# Reshaping a nanobody against a DsbD domain-containing protein

The target is a bacterial protein annotated as containing the N-terminal domain of the thiol:disulfide interchange protein DsbD.

Target sequence: MRMKLYLISLLLIVIPLMESHAGEADVVAVKVVAQQEDTYRFDVTVSHQDEGWKHYADKWDIVGPDGTVFGTRTLLHPHVDEQPFERSLSGVKIPKDIQQITVRAHDLVHQYGGKVMVVTLP

Starting nanobody: EVQLVESGGGLVQPGRSLTLSCAASGFTFSSSNFGWYRQAPGKQRELVAAIGPGWTHDADSVKGRFTISRDNAKNSIYLQMNSLRPEDTALYYCAAEDSYEDYEYWGQGTQVTVSS

Structure prediction before any mutation:
């Protein structure tokens, strides 16, 4: 009784199925204006190839050095044709001892994987 | 001053219906985009439904059960919630985006609790 054991090496050919270099939501500009009582207005420009309700930039965050989120701007709908686009968040309270924050953008597929901006508060 | 005031939340049994209302003031209503969002304890706020001039969208989790609508004459948006489930229990927020000023606005929320 001869049994030849064939090791069928299933080579998982990772064919890059159209590696998109544009897929993360990028922060491309930030303007910060001081307001009253240690609050700030942020004008943030995001760039993302929004494809519709299943893949769009849906928010951006203002994050402190320790990871504390001081504010989140929800992006209410896809912006397929309006790219890049600017939205604002006012009344963001940031403790006086914080001098720098990071702005990061989120999309439904790649989450926070895009470019961020570090900003010094005025 | 921009204001969004939600109402219509409450305690209801599974399978029942509620209608949420959001009265808006202080901006151009008919050209603005609006959304209903919800947040359950310990979870992130999530989109439920959105409406703009000439379009609507429902999240997959509520599609077929919830309907967003607007009444431009009353400066109000609504969320009709049918066939409510315990997992719909959350604080429901109305949100608006004034396309002219590019700002977002939020209401204080109205609690919906679905329990036997």
């Amino acid at each position: 009784m001869r049994m030849k054991l064939y090791l069928i090496s299933l080579l998982l050919i990772v064919i890059p199925l159209m590696e998109s270099h544009a897929g993360e939501a990028d922060v491309v500009a930030v303007k910060v204006v001081a307001q009253q009582e240690d609050t700030y207005r942020f004008d943030v420009t995001v760039s993302h190839q929004d494809e519709g309700w299943k893949h769009y930039a849906d928010k951006w965050d203002i994050v402190g050095p320790d990871g504390t989120v001081f504010g989140t701007r929800t992006l209410l709908h896809p912006h397929v044709d309006e790219q890049p686009f600017e939205r604002s968040l006012s009344g963001v309270k940031i403790p006086k001892d914080i001098q720098q924050i990071t702005v990061r953008a989120h999309d439904l597929v790649h989450q926070y994987g895009g470019k961020v901006m570090v900003v010094t508060l005025p | 001053e921009v204001q969004l005031v939600e109402s219509g939340g409450g305690l209801v049994q599974p399978g029942r219906s509620l209608t949420l209302s959001c009265a808006a003031s202080g901006f151009t209503f008919s050209s603005s985009n609006f959304g209903w969002y919800r947040q359950a304890p310990g979870k992130q706020r999530e989109l439920v439904a959105a409406i703009g001039p000439g379009w609507t969208h429902d999240a997959d989790s509520v599609k077929g059960r919830f309907t967003i609508s607007r009444d431009n004459a009353k400066n109000s948006i609504y969320l009709q919630m049918n066939s409510l489930r315990p997992e719909d229990t959350a604080l429901y927020y109305c949100a608006a985006e004034d396309s002219y000023e590019d700002y977002e606005y939020w209401g204080q929320g109205t609690q919906v609790t679905v329990s036997s």

The target's site combines arginine-rich strands (including R41, R73, T74, R87 and S88) with loops bearing W53, L76 and H77. Numbering runs sequentially along each chain and follows no antibody scheme. All structures and binding effects here are computed, not measured.

## H57F+E97I

Q: What does H57F+E97I do to the starting nanobody?

A: It is expected to be a far weaker binder. Originally, CDR2's H57 rests against target W53, and CDR3's E97 forms salt bridges with target R73 and R87. The variant cannot be placed reliably, so its contacts are unknown. Isoleucine may suit the arginines poorly, though this pair does not isolate it.

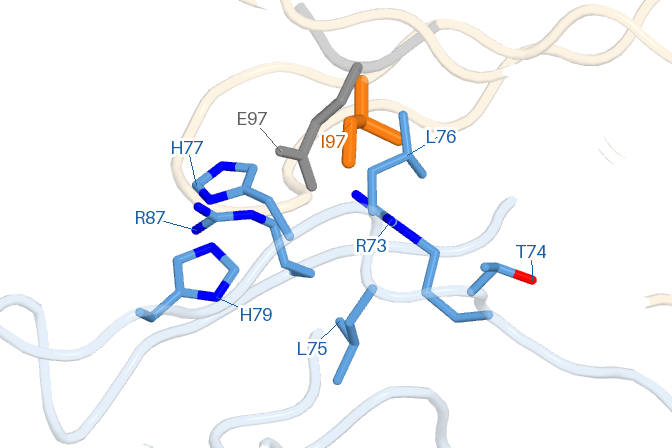
E97I, overlaid on the earlier pose near target R73 and R87, with the old side chain gray, the new one orange and target residues blue. Only one of the repeated predictions is pictured each time, with dashes for its possible hydrogen bonds; the text counts only contacts that most of the models share.

## E97Q

Q: How does E97Q fare?

A: It comes out about level in the prediction, and the starting design stays. Glutamine trades the salt bridges for a hydrogen bond to the target's T74 backbone and contact with its L76. Binder D102 and Y103 lose hydrogen bonds, and W106 leaves target T74. Gains and losses may roughly cancel.

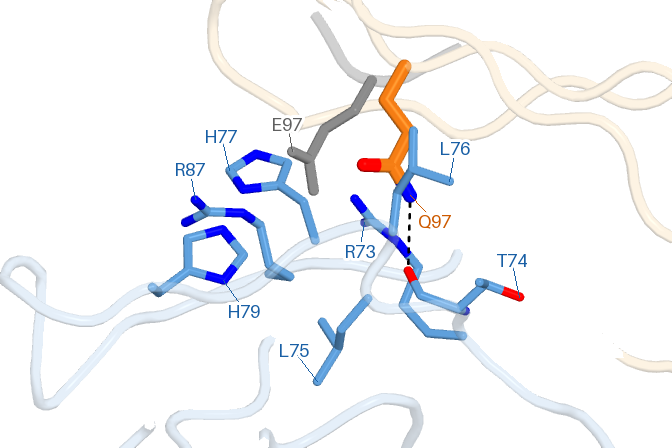
E97Q beside target R73, T74, L76 and R87.

## D102L+Y103L

Q: What comes of D102L+Y103L in CDR3?

A: The pair comes out ahead in the prediction and becomes the best design so far. Position 102 keeps its backbone hydrogen bond to target R73 and swaps a salt bridge with target R87 for packing. Position 103 loses its hydrogen bond to target R41 but stays against target S88. Leucine may suit arginine's hydrocarbon stem, although neither change can be credited alone.

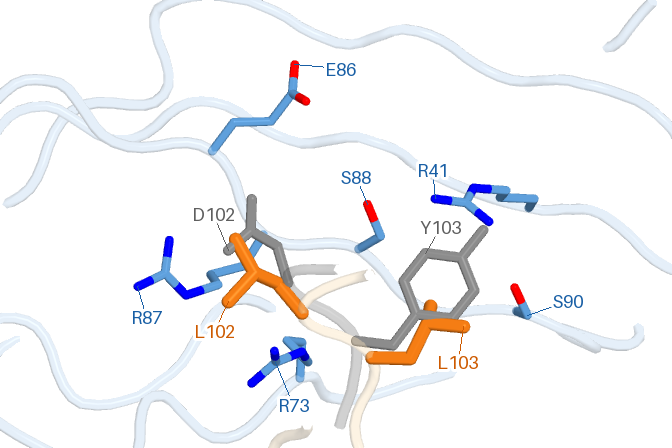
D102L+Y103L with target R41, R73, R87 and S88.

## N33F

Q: What is the effect of N33F in CDR1?

A: Predicted binding is much the same, so the change is dropped. Phenylalanine still touches target H77 but lacks asparagine's hydrogen bond to it. New contacts may compensate: binder Y37 meets target L76, and binder L102 bonds backbone to backbone with target S88.

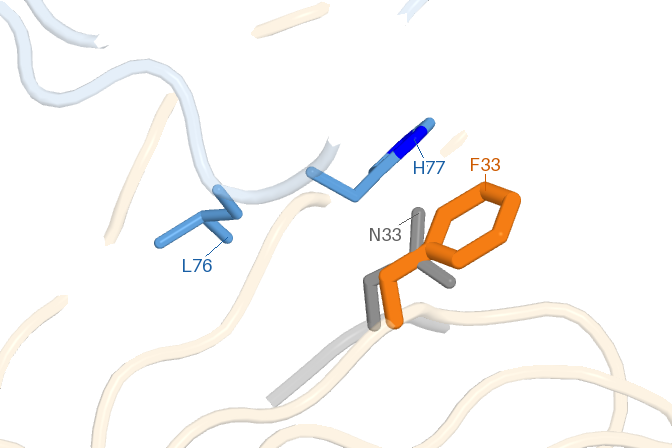
N33F next to target L76 and H77.

## W55F

Q: Where does W55F in CDR2 land?

A: It roughly ties in the prediction, and W55 stays. Either ring lies against target W53 and H77, suggesting that tryptophan's extra size adds little.

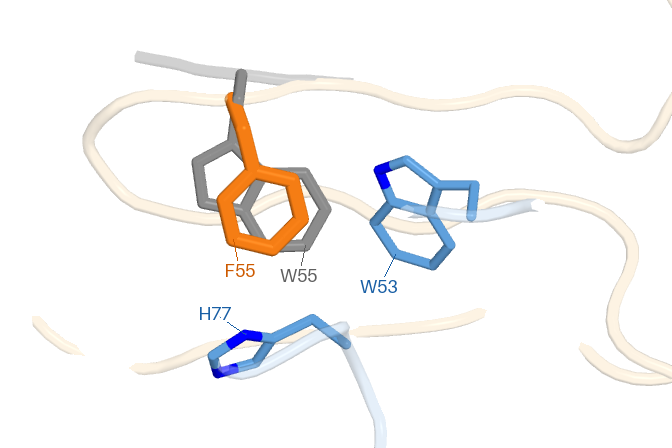
W55F with target W53 and H77.

## N33V

Q: How does N33V compare?

A: This variant is expected to be a stronger binder and is carried forward. Valine gives up the hydrogen bond to target H77 but keeps touching it, and also reaches target L76. A compact, branched hydrophobic side chain seems to fit this loop.

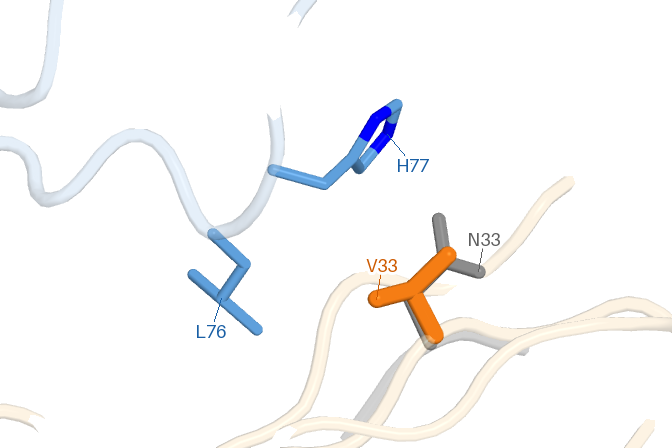
N33V beside target L76 and H77.

## A96F+E104W

Q: What happens with A96F+E104W in CDR3?

A: It comes out behind in the prediction and is set aside. A96 only grazes target L76, and F96 finds no lasting contact. W104 lies against target R73, T74 and L76 but loses glutamate's salt bridge to R73 and hydrogen bond to the T74 backbone. Despite gains elsewhere, binder W106 also leaves target T74. Either large ring could be too bulky.

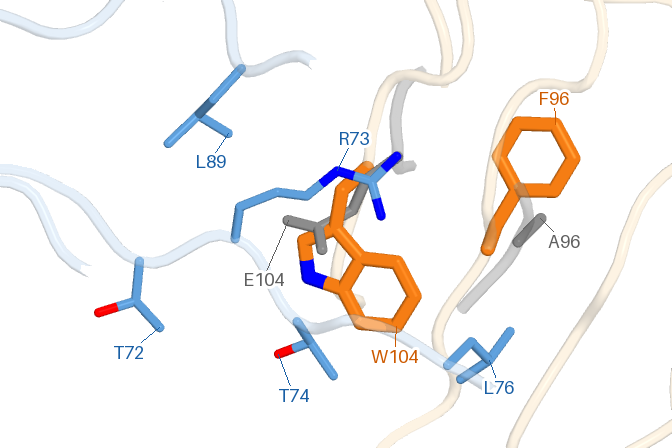
A96F+E104W near target R73, T74 and L76.

## W55M

Q: What does W55M do?

A: The prediction hardly moves, and tryptophan is retained. Methionine keeps contact with target W53 but not H77, so touching that histidine from here appears dispensable.

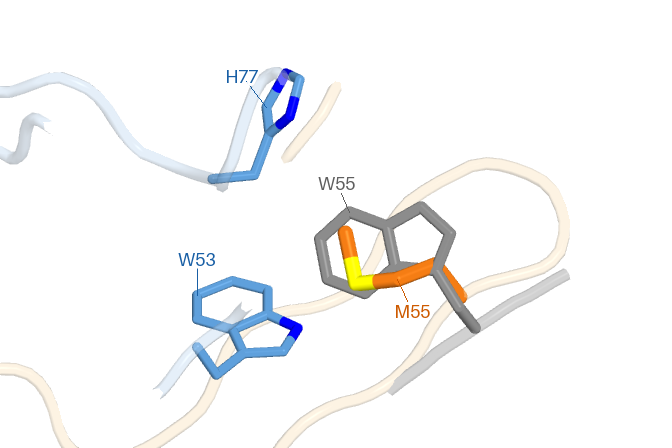
W55M alongside target W53 and H77.

## V33Y+E97D

Q: How does V33Y+E97D turn out?

A: A weaker binder is expected, so neither change is kept. Tyrosine touches target H77 but loses valine's contact with target L76. Aspartate preserves the salt bridges, yet neither it nor binder L102 now packs against target R87. Either change could be responsible.

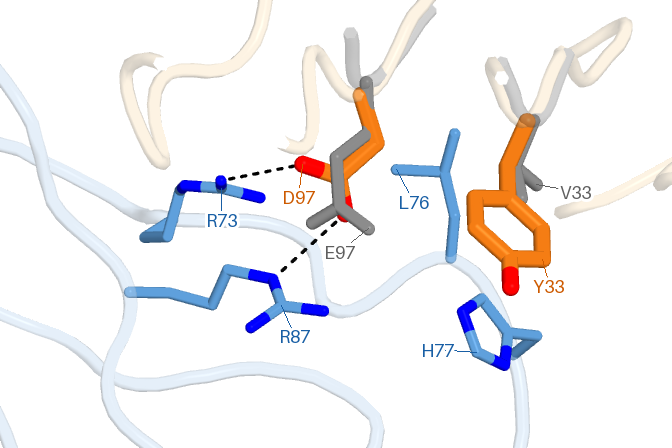
V33Y+E97D with target R73, L76, H77 and R87.

## E104L

Q: What follows from E104L?

A: It comes out ahead in the prediction and is now the best design so far. Leucine forfeits the salt bridge to target R73 and the hydrogen bond to target T74, but stays against both and adds target L76. Binder Y37 also reaches L76, and binder L102 gains a backbone bond with target S88. Moderately sized hydrophobic cover apparently outweighs the polar bonds here.

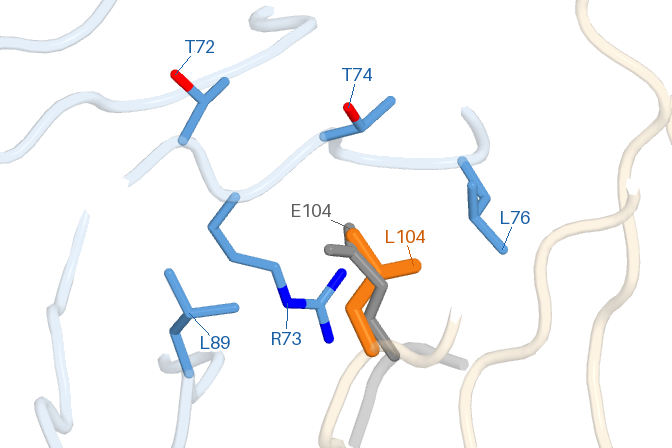
E104L beside target R73, T74 and L76.

## E97D+L103N

Q: Where does E97D+L103N stand?

A: Expected binding is about equal, and the pair is not adopted. D97 keeps the salt bridges while its packing shifts from target R87 to L76. L103, by now lying along target S88, L89 and S90, gives way to an asparagine that hydrogen-bonds to the S90 backbone. These exchanges may offset each other.

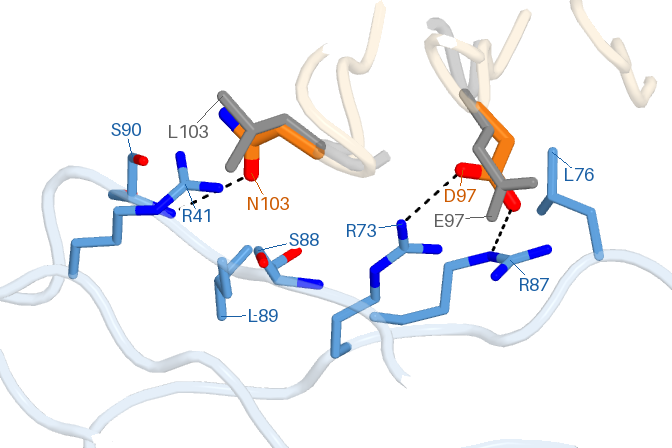
E97D+L103N near target R73, R87, S88 and S90.

## H57F

Q: What does H57F do alone?

A: It draws about level in the prediction, so H57 remains. Phenylalanine rests on target W53 as histidine does. This points to E97I as the likelier cause of the large setback with H57F+E97I, although the surrounding design has since changed.

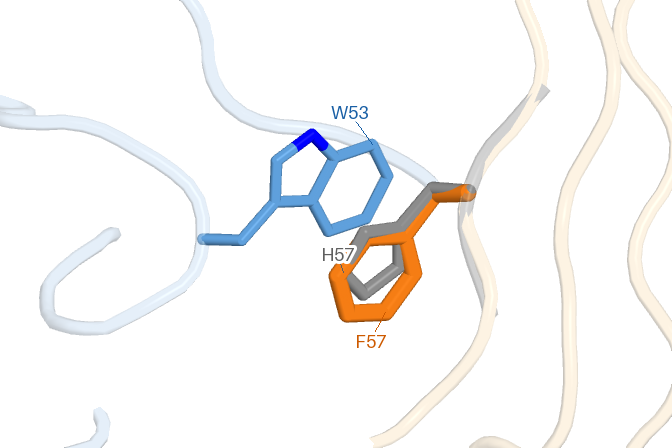
H57F next to target W53.

## L104I

Q: How does L104I fare?

A: Predicted strength is similar, and leucine stays. Both isomers contact target R73, T74 and L76, so their branching seems to matter little.

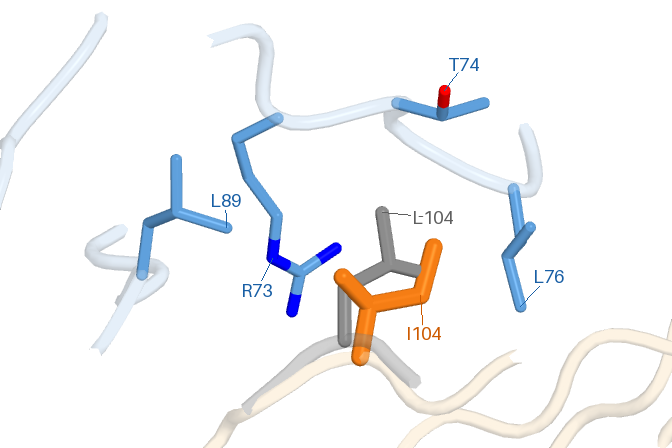
L104I with target R73, T74 and L76.

## A50L+E97Q

Q: What is the result of A50L+E97Q?

A: The variant falls far behind in the prediction and is discarded. In CDR2, L50 keeps alanine's contact with target W53 and adds target L76. Q97 replaces the salt bridges with a hydrogen bond to target R73 and also touches L76, while binder W106 loses target T74. Since E97Q was neutral in the starting design, crowding by L50 is plausible, but the charge may matter more in this one.

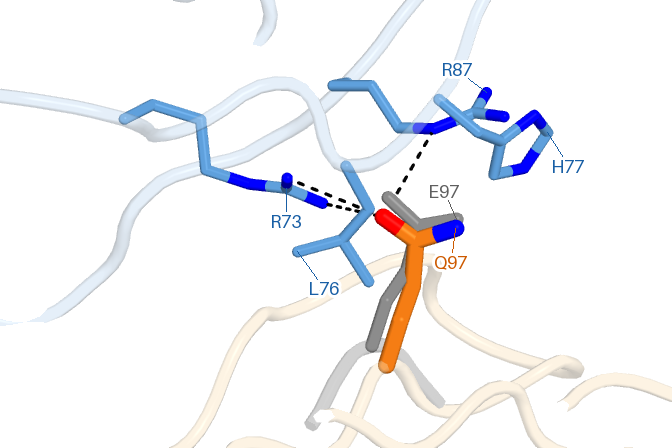
E97Q near target R73, L76 and R87.

## E97M

Q: How does E97M compare?

A: It is expected to be a weaker binder, so E97 is kept. Methionine still leans on target R87 but cannot form salt bridges with it or target R73. Unlike glutamine, it makes no replacement hydrogen bond, which suggests this position needs a polar tip.

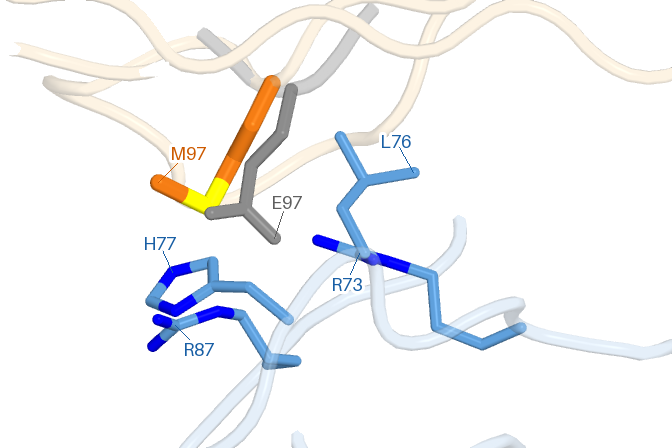
E97M beside target R73 and R87.

## G35L

Q: What happens with G35L in CDR1?

A: A much weaker binder is expected, and glycine stays. G35 just brushes target L76. Leucine packs against it, but binder V33 loses L76, and binder Y37 loses both target T74 and L76. The added side chain probably displaces its neighbours.

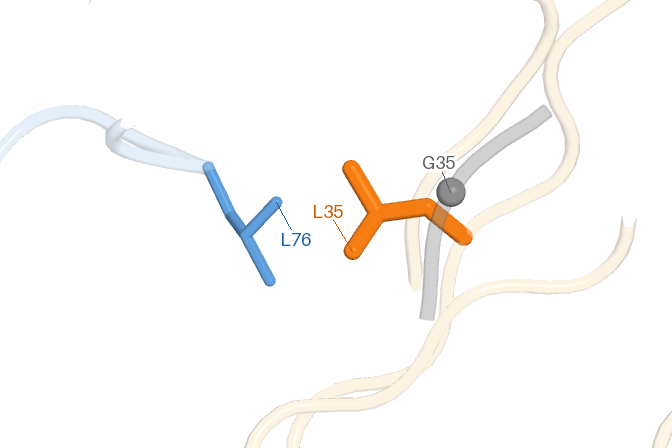
G35L next to target L76.

## F34M+E101D

Q: What comes of F34M+E101D?

A: The prediction is essentially unchanged, and neither change is taken up. CDR1 position 34 scarcely reaches target L76 in either form. In CDR3, E101's salt bridge with target R41 becomes a backbone hydrogen bond from D101, perhaps an adequate substitute.

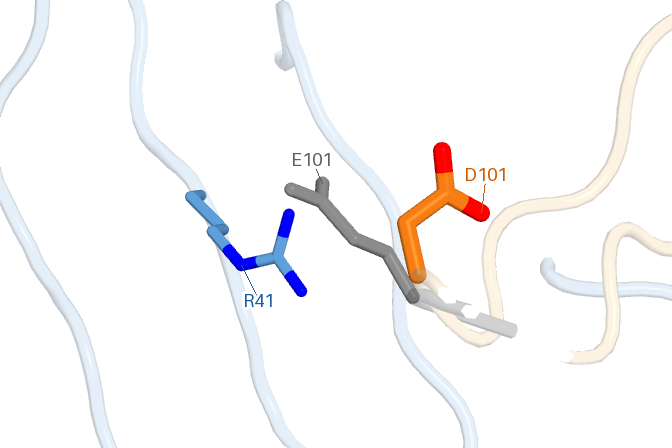
E101D with target R41.

## The final design

The overall best carries N33V+D102L+Y103L+E104L. It is expected to be a far stronger binder than the start, and its interface is modelled with confidence.

Final sequence: EVQLVESGGGLVQPGRSLTLSCAASGFTFSSSVFGWYRQAPGKQRELVAAIGPGWTHDADSVKGRFTISRDNAKNSIYLQMNSLRPEDTALYYCAAEDSYELLLYWGQGTQVTVSS

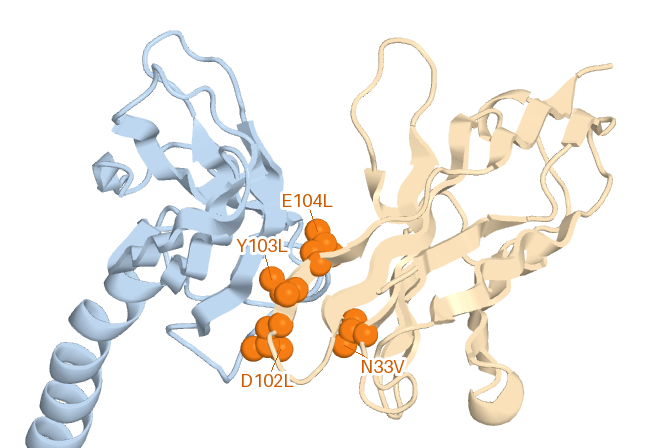
The whole final complex, with the target pale blue, the binder pale orange and side chains that differ from the start as orange spheres.

## What this target wants

The predictions favor modestly sized hydrophobic side chains around target L76: valine at binder position 33 and leucine or isoleucine at 104, alongside framework Y37. Along the target's R87 to S90 strand, they favor leucines at binder positions 102 and 103, introduced as a pair.

Binder position 97, facing target R73 and R87, is best kept polar. Glutamate serves well, while aspartate and glutamine hold level only in some settings. Target W53 is covered by binder L47, A50, W55 and H57, with phenylalanine tolerated at 55 or 57 and methionine at 55.

The predictions argue against a hydrophobic residue at binder position 97 and against leucine in place of G35. Added bulk at 50 or 96, tyrosine at 33 and tryptophan at 104 also merit caution, though each fell behind only as part of a pair.